A surface that mixes leucines with glutamines and charged side chains poses a double problem for a binder, which must cover the nonpolar patches while finding partners for the polar groups it shields from water. Such a site, largely helical, was the subject here. The target was the twitching motility protein PilT from Comamonadaceae, possibly a single domain of it, and the binder was a minibinder of 77 residues. Every structure and every effect on binding described below came from computational prediction rather than measurement.

Target sequence: MPGNRYLLDTNALVALLQGNPELAKLTQQAHWLGVSVINVLEFSSFDGLGDQDRYLLSQLVARITVVDVAYGNNELMTNIIALRQTRALKLPDAIVMASAALYQATVLTNDTQLLNLGKADSGYRTCGFSVVE

Starting binder sequence: MSLSEEELEELYEEFIEFLEENFPDLPPDEEKWREFFFAFFDGLDPTDPDFEERALFMFFLFARRLRRLRRRRRRRR

Predicted complex (target, then binder):
């Protein structure tokens, strides 16, 4: 049975690694879980990142898909460019959305621009998550 | 595959030992936090060859949640 497939945006990745229970449940039940290499770079660049944060990120990425941005991946490149041109997405957001679509995954995000894109366009899927503990 | 109630009890006992060693600033076992633990861990698969590694990862996530909940309570005072 195919199950839920999720790609985390950077804020969702942060919330998961801080113990958000909804995200922990969703990701535990997922048949596929991923992030973009851009999400890893953004997370790893935060001021005040501690050794425990680095440890938890390393454990997570060892068990999930980290989607690269490879020049030779024509589908990914084409989709990123199209999102930038037709939806006015900033480059990191276009990479996240195109990466998720490549793997038929839903982007977990609370960004209203991305949530609206998921409602309006049948080619892209997004889902919010609760920040209440 | 999911943990039975009995397996969750055993895992919770291991979690308490983990807390004492790695998060000594957190309070002792409280009934509300035990309930949160059971809900947090109920989908972990005991037949997974990586079960112990995944459980440890989830121990850290849950402990970080408990610490955040405690900090919010203290700030309100």
């Amino acid at each position: 049975m195919p199950g839920n497939r999720y790609l985390l945006d950077t804020n969702a990745l942060v919330a998961l690694l801080q113990g958000n229970p909804e995200l922990a449940k969703l990701t535990q039940q997922a048949h596929w879980l991923g992030v973009s290499v851009i999400n890893v770079l953004e997370f790893s660049s935060f001021d005040g990142l501690g050794d425990q944060d680095r440890y938890l990120l390393s454990q997570l990425v060892a068990r999930i898909t980290v989607v690269d941005v490879a020049y030779g991946n024509n589908e990914l490149m084409t989709n990123i460019i199209a999102l930038r041109q037709t939806r006015a997405l900033k480059l990191p957001d276009a990479i996240v959305m195109a990466s998720a679509a490549l793997y038929q995954a839903t982007v977990l995000t609370n960004d209203t621009q991305l949530l609206n894109l998921g409602k309006a366009d049948s080619g892209y899927r997004t889902c919010g998550f609760s920040v209440v503990e | 595959m999911s943990l039975s109630e009995e397996e969750l009890e055993e895992l919770y006992e291991e979690f308490i030992e983990f807390l004492e060693e790695n998060f000594p600033d957190l309070p002792p076992d409280e009934e509300k936090w035990r309930e949160f633990f059971f809900a947090f861990f109920d989908g972990l698969d005991p037949t997974d060859p990586d079960f112990e590694e995944r459980a440890l990862f989830m121990f850290f996530l849950f402990a970080r949640r408990l610490r955040r909940l405690r900090r919010r309570r203290r700030r309100r005072r």

In the starting model, the binder's third helix supplied most of the interface. Its Phe57, Phe60 and Leu61 lay on a patch that included target Leu16, Leu17, Tyr55, Leu56 and Leu60, and arginines farther along reached target Asp53 and Glu133. The binder's second helix and the following loop met the target from Pro21 to Gln28.

For binding to the target, R54A was predicted to be beneficial. Arg54, in the binder's third helix, had rested against target Arg63, placing positive charge beside positive charge. Alanine made no steady contact, so the gain probably came from relieving that repulsion. Elsewhere, binder Arg68 acquired a hydrogen bond to the backbone of target Gln18. R54A was carried forward.

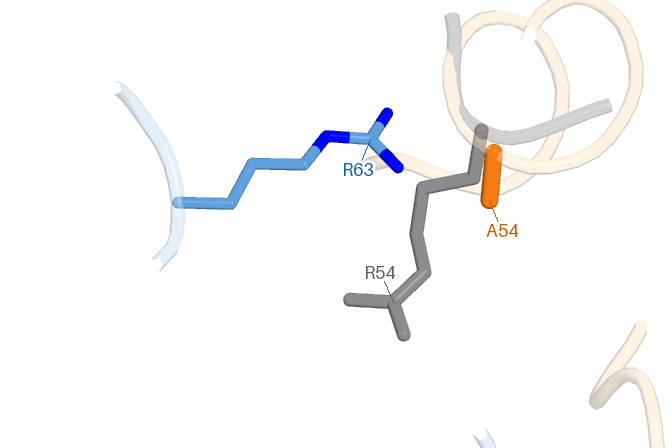
R54A beside target Arg63, with the old side chain in gray, the new one in orange and the target in blue. These views use one predicted model apiece and draw its polar contacts as dashes; the text goes by what most predictions agree on, which may be fewer bonds.

Once L44F was made, the binder was expected to grip the target far more loosely than the best design so far. Leu44, in the loop after the binder's second helix, had leaned on target Gln28. With phenylalanine there, the complex could not be modelled reliably. The rigid ring may have fitted poorly in the space occupied by leucine, and the substitution was dropped.

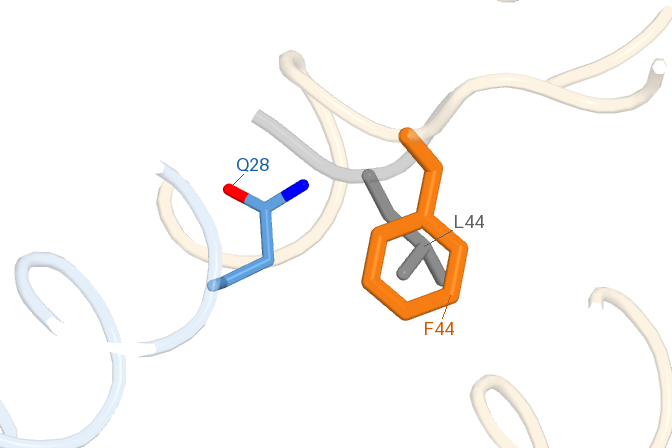
L44F near target Gln28.

Binding was next evaluated for L61F, which hurt it severely in the prediction. Leu61, in the middle of the binder's interface helix, had nestled against target Leu16 and Leu17, and the variant found no dependable position on the target. Both side chains are hydrophobic, so the likely difficulty was size and shape. Leucine was retained.

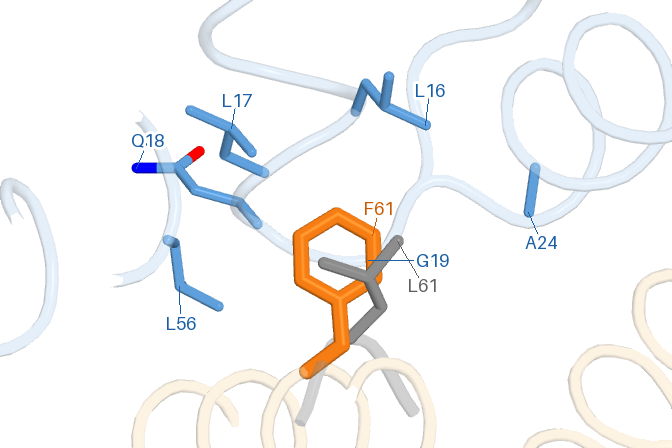
L61F among target Leu16, Leu17, Gly19, Ala24 and Leu56.

D50E was predicted to be very harmful to binding. Asp50 lay in a binder loop and had no persistent contact with the target, yet lengthening it by a methylene group left the docking uncertain. The contacts did not explain this. Aspartate often steadies turns by bonding to nearby backbone, a role that glutamate might have filled poorly. Asp50 stayed.

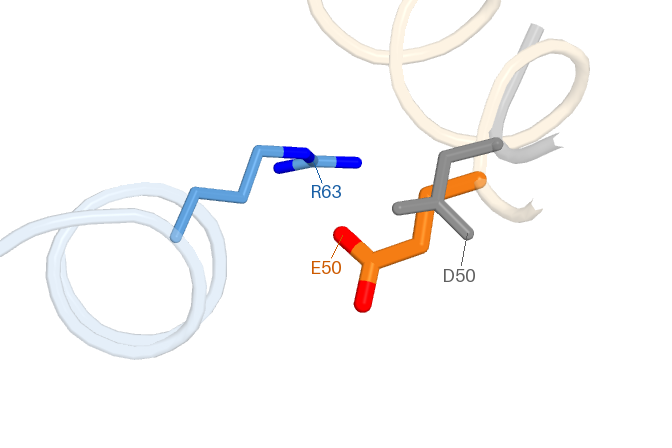
D50E, shown with target Arg63.

With M58Y in place, the binder was expected to hold the target more tightly than the best design so far. Met58, in the binder's third helix, had only grazed target Ala24 and Gln28. Tyrosine settled against both and formed a hydrogen bond to target Thr27. A ring bearing a hydroxyl plausibly suited this partly polar surface, since it could cover it and bond to it at once. Binder Leu61 also gained contact with target Gly19 and Leu56, while binder Phe57 lost touch with target Gln59 and binder Arg72 lost its salt bridge to target Glu133. M58Y was carried forward together with R54A.

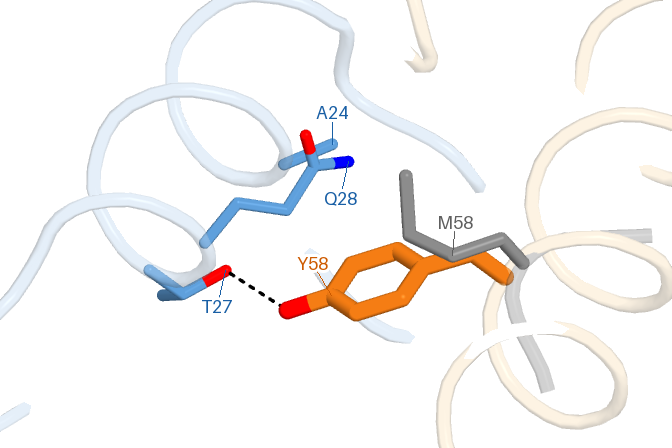
M58Y with target Ala24, Thr27 and Gln28.

Evaluation of R65Y showed that it neither helped nor hurt predicted binding. Arg65, in the binder's third helix, had lain over target Gly19 and Pro21 and formed a salt bridge with target Glu133. Tyrosine covered the same glycine and proline but gave up the bridge, and binder Phe40 drew away from target Gly19. Covering this loop and the adjoining proline apparently mattered more than supplying a charge. With nothing gained, arginine was kept.

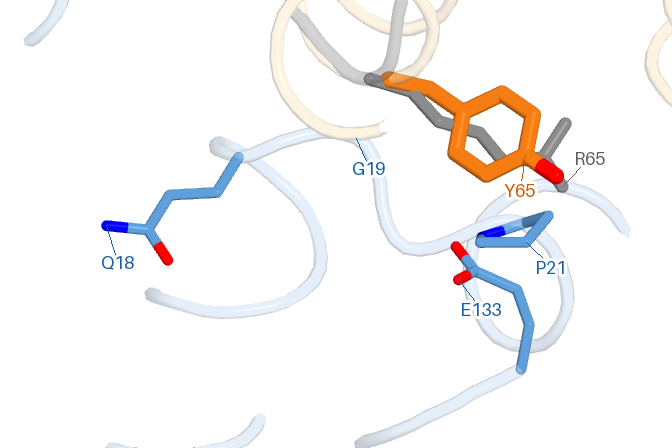
R65Y with target Gly19, Pro21 and Glu133.

For binding to the target, F41Q was predicted to be strongly detrimental. Phe41, in the binder's second helix, had merely brushed target Gln28, but the glutamine variant gave no trustworthy complex. So slight a contact could hardly account for the loss. The ring may instead have supported the binder's own fold, and it was left in place.

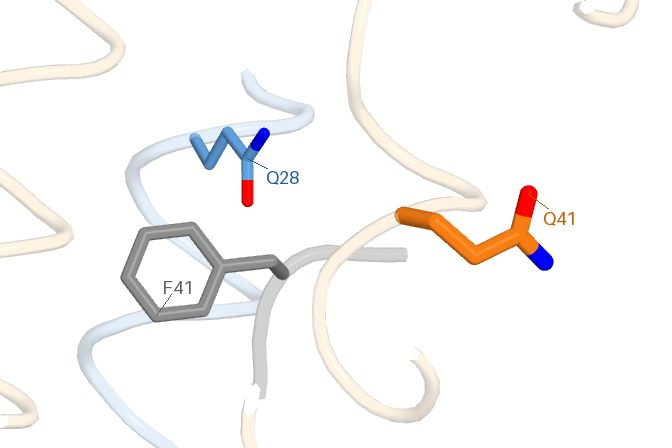
F41Q near target Gln28.

Once F23N was introduced, the modelled grip was much looser than that of the best design so far. Phe23 sat in a binder loop at the fringe of the site, scarcely reaching target Gln52. With asparagine, no binding arrangement emerged with any certainty. Here too the interface offered little explanation, and the small polar residue may have left a gap in the binder's hydrophobic core. F23N was discarded.

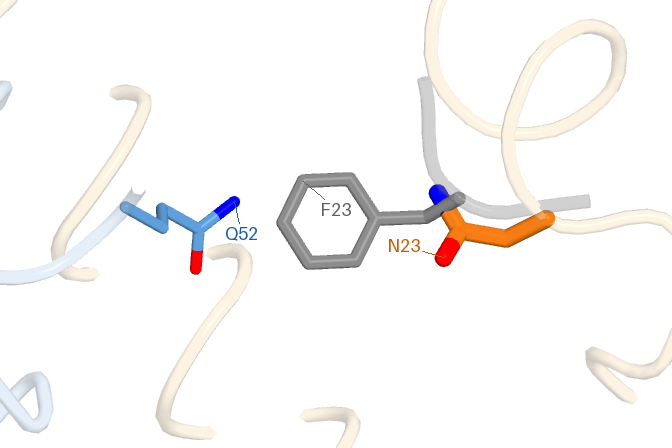
F23N near target Gln52, with the variant laid onto the earlier design's pose.

F60H was evaluated next and left predicted binding essentially unchanged. Phe60, in the binder's third helix, had rested on target Gln52, Tyr55 and Leu56. Histidine lost the glutamine but stayed against the tyrosine and leucine. A smaller, more polar ring therefore seemed adequate on this part of the surface, although it offered no advantage and was not adopted.

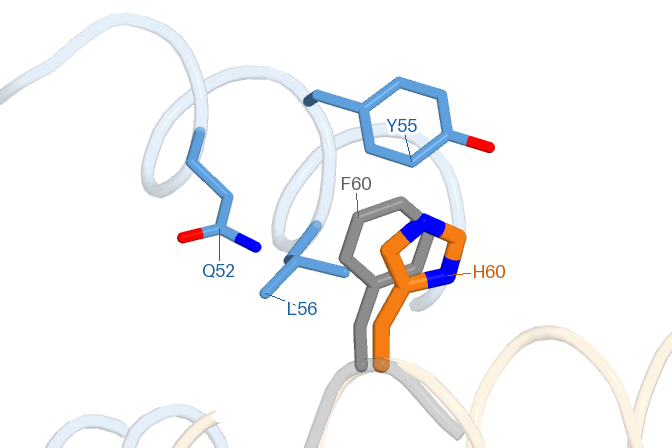
F60H with target Gln52, Tyr55 and Leu56.

The computed effect of G43Y on binding was harmful. Gly43, in the loop after the binder's second helix, had formed a backbone hydrogen bond with target Gln28. Tyrosine preserved that bond and spread across target Lys25, Gln28 and Gln29, but the salt bridge from binder Asp42 to target Lys25 disappeared. The added contact may not have repaid the lost ion pair, or the loop may have needed the backbone freedom of glycine. Gly43 was retained.

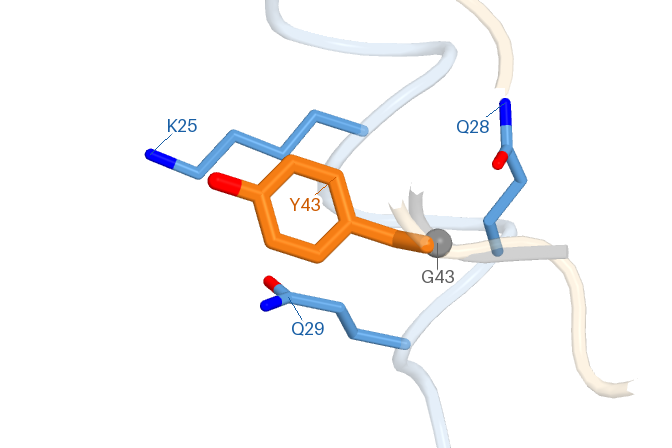
G43Y with target Lys25, Gln28 and Gln29.

After R72K, the binder was expected to grip about as tightly as the best design so far. Arg72, toward the end of the binder's third helix, had lain against target Glu133, by now without a salt bridge. Lysine kept the positive charge but only skimmed the glutamate, suggesting that close contact here contributed little. The substitution was not taken up.

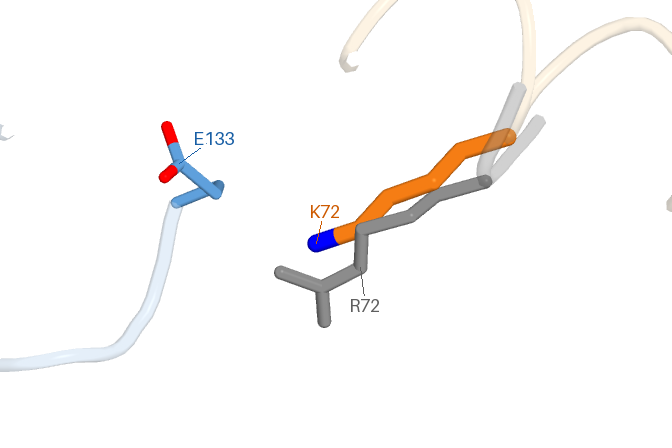
R72K near target Glu133.

Binding was then evaluated for F41W, which hurt it greatly in the prediction. Like the phenylalanine it replaced in the binder, tryptophan hardly reached target Gln28, but the contacts around it shifted. Binder Phe40 and Leu61 both lost target Gly19, and binder Leu44 lost its backbone hydrogen bond to target Gln28, although binder Tyr58 gained a bond to that glutamine's backbone. Since both a polar residue and a larger aromatic one had fared badly, position 41 probably required the particular fit of phenylalanine to position its neighbors. Phe41 remained.

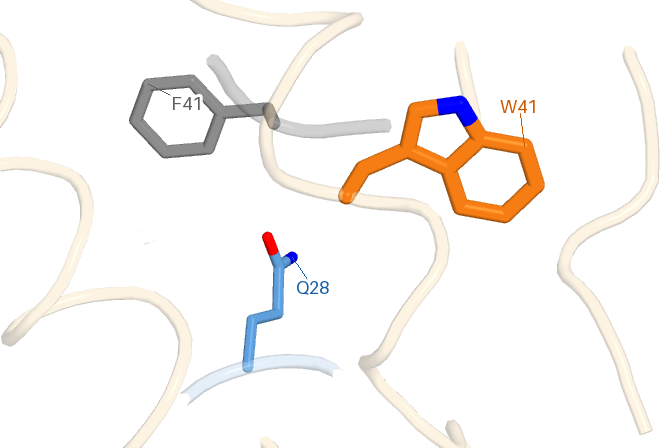
F41W near target Gln28.

For binding, F57H was predicted to be highly damaging. Phe57, in the binder's third helix, had sat among target Leu17, Leu56 and Leu60, and the histidine variant could not be placed convincingly. The exchange tolerated at binder position 60 thus had a very different effect one helical turn away. Burying the ring nitrogens among leucines would cost them their hydration without offering hydrogen bonds in return. Phenylalanine was kept.

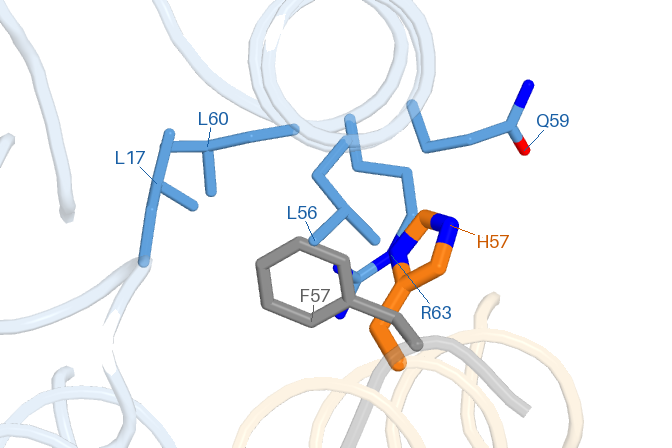
F57H with target Leu17, Leu56 and Leu60, the variant laid onto the earlier design's pose.

Once R64E was made, the predicted hold on the target was far weaker than that of the best design so far. Arg64, in the binder's third helix, had formed a salt bridge with target Asp53 and hydrogen bonds with target Gln52 and the backbone of target Leu17, while lying along target Gln18 and Leu56. The glutamate variant had no well-defined docking. Glutamate is shorter, cannot donate those hydrogen bonds and would be expected to repel the aspartate, so loss of reach, bonding and charge could all have contributed. R64E was rejected.

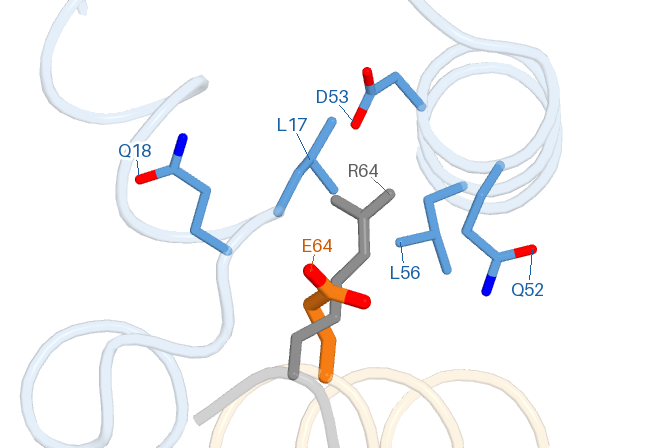
R64E with target Leu17, Gln18, Gln52, Asp53 and Leu56.

When A54G was evaluated, it neither improved nor impaired computed binding. Binder Ala54 had been only marginally in touch with target Arg63, and the same was true of glycine. The methyl group was apparently dispensable, which supported the view that the earlier gain came from removing arginine. Alanine was retained.

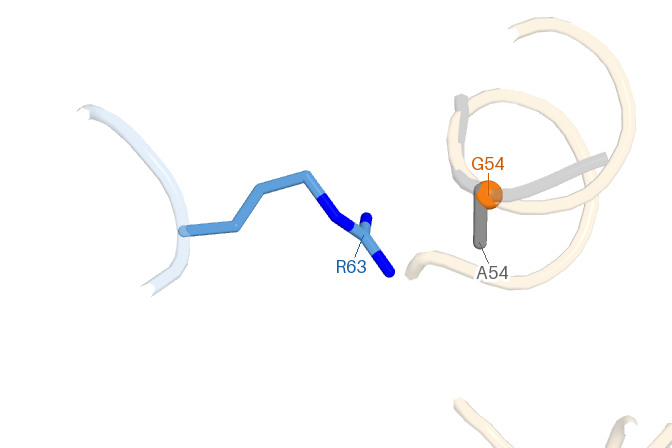
A54G near target Arg63.

F57Q was predicted to be severely harmful to binding. Glutamine replaced the binder ring that had lain against target Leu17, Leu56 and Leu60, and again no reliable complex resulted. A flexible amide had served no better than a polar ring, strengthening the inference that this leucine cluster needed a substantial nonpolar partner. Phe57 was preserved.

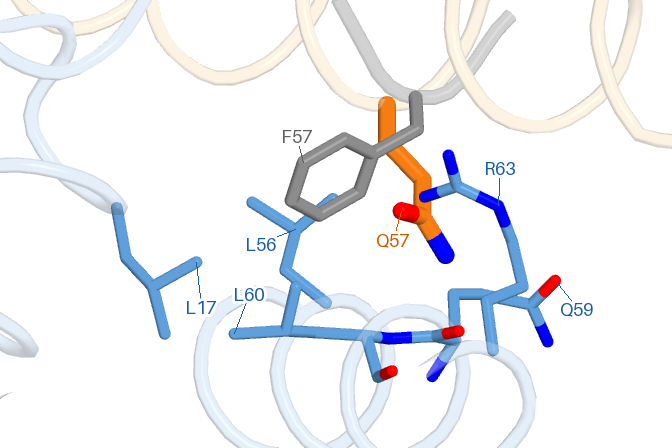
F57Q with target Leu17, Leu56 and Leu60, the variant laid onto the earlier design's pose.

With R72A, the expected grip was about as tight as that of the best design so far. Alanine removed both the charge of binder Arg72 and its contact with target Glu133, and made no lasting contact of its own. Taken with the lysine result, this suggested that the position was peripheral to binding. The substitution was not carried forward.

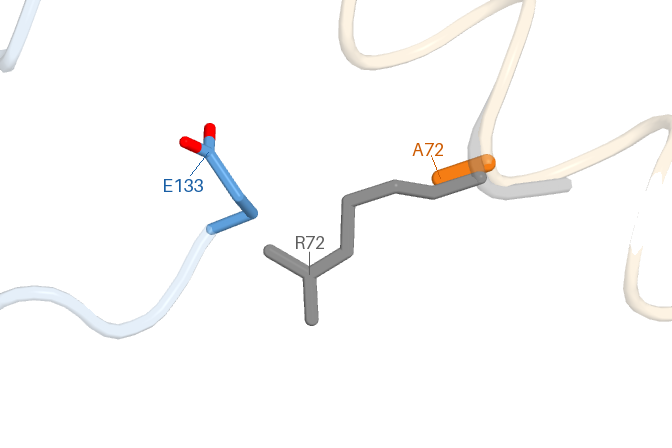
R72A near target Glu133.

L44F was evaluated again, now in a binder containing Tyr58, and it hurt predicted binding, though by a smaller margin than before. Phenylalanine still leaned on target Gln28 but lacked the backbone hydrogen bond that Leu44 had made to it. Binder Phe40 lost its own backbone bond to that glutamine and its contact with target Gly19, and binder Asp42 lost its salt bridge to target Lys25. New hydrogen bonds, from the backbone of binder Ala39 to target Lys25 and from binder Tyr58 to the backbone of target Gln28, apparently did not compensate. The ring seemed to dislodge the surrounding segment, and leucine stayed.

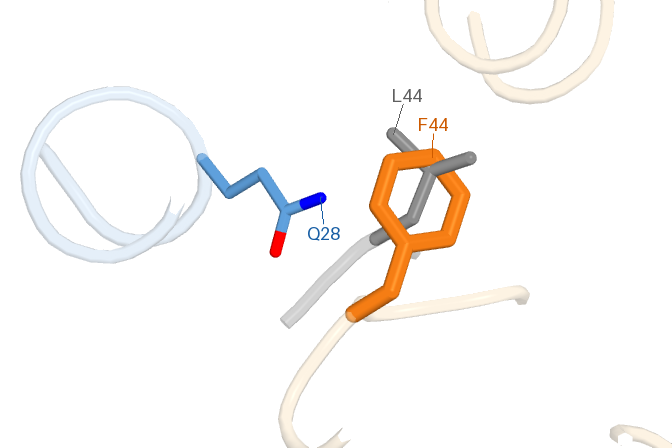
L44F, in the Tyr58 binder, near target Gln28.

For binding to the target, R68K was predicted to be inconsequential. Arg68, in the binder's third helix, had rested on target Gln18, bonded to its backbone and formed a salt bridge with target Glu133. Lysine kept only a glancing contact with the glutamine. These interactions may have been worth little because water competes well for exposed polar groups. Arginine was retained.

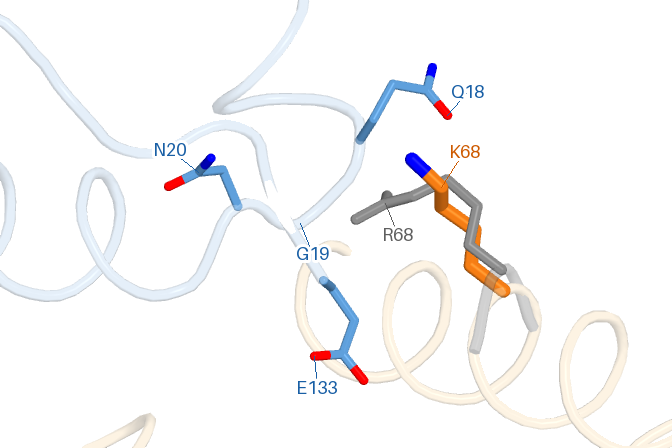
R68K with target Gln18 and Glu133.

The best design overall carried R54A and M58Y. Its predicted binding was far better than that of the starting design, and its interface was modelled with confidence.

Final binder sequence: MSLSEEELEELYEEFIEFLEENFPDLPPDEEKWREFFFAFFDGLDPTDPDFEEAALFYFFLFARRLRRLRRRRRRRR

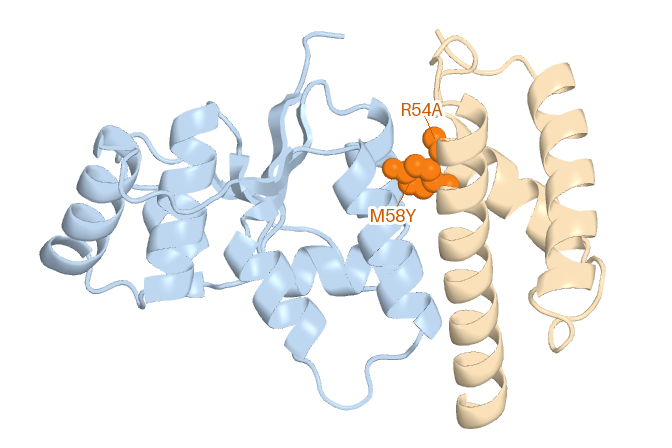
The whole final complex, with the target in pale blue, the binder in pale orange and the side chains at the R54A and M58Y substitutions as orange spheres.

Taken together, the predictions favored a helix with a closely fitted nonpolar center. Binder position 57 called for phenylalanine rather than a polar residue against target Leu17, Leu56 and Leu60, and position 61 for leucine rather than an aromatic ring against target Leu16 and Leu17. Beside them, arginine at binder position 64 matched the polar groups around target Asp53, and tyrosine at binder position 58 covered target Ala24 and Gln28 while bonding to Thr27. Opposite target Arg63, a small neutral residue was preferred at binder position 54. Binder positions 60, 65, 68 and 72 each accepted the substitutions tried, and no single contact with target Glu133 appeared essential.

The predictions also favored preserving the binder segment from Phe40 to Leu44, with its backbone bonds to target Gln28 and its salt bridge to target Lys25. The changes to avoid were a positive charge at binder position 54, a negative one at 64, added bulk at 41, 43, 44 or 61, and polar replacements at 41 or 57. Binder Phe23 and Asp50 were likewise best left alone, despite having little or no contact with the target.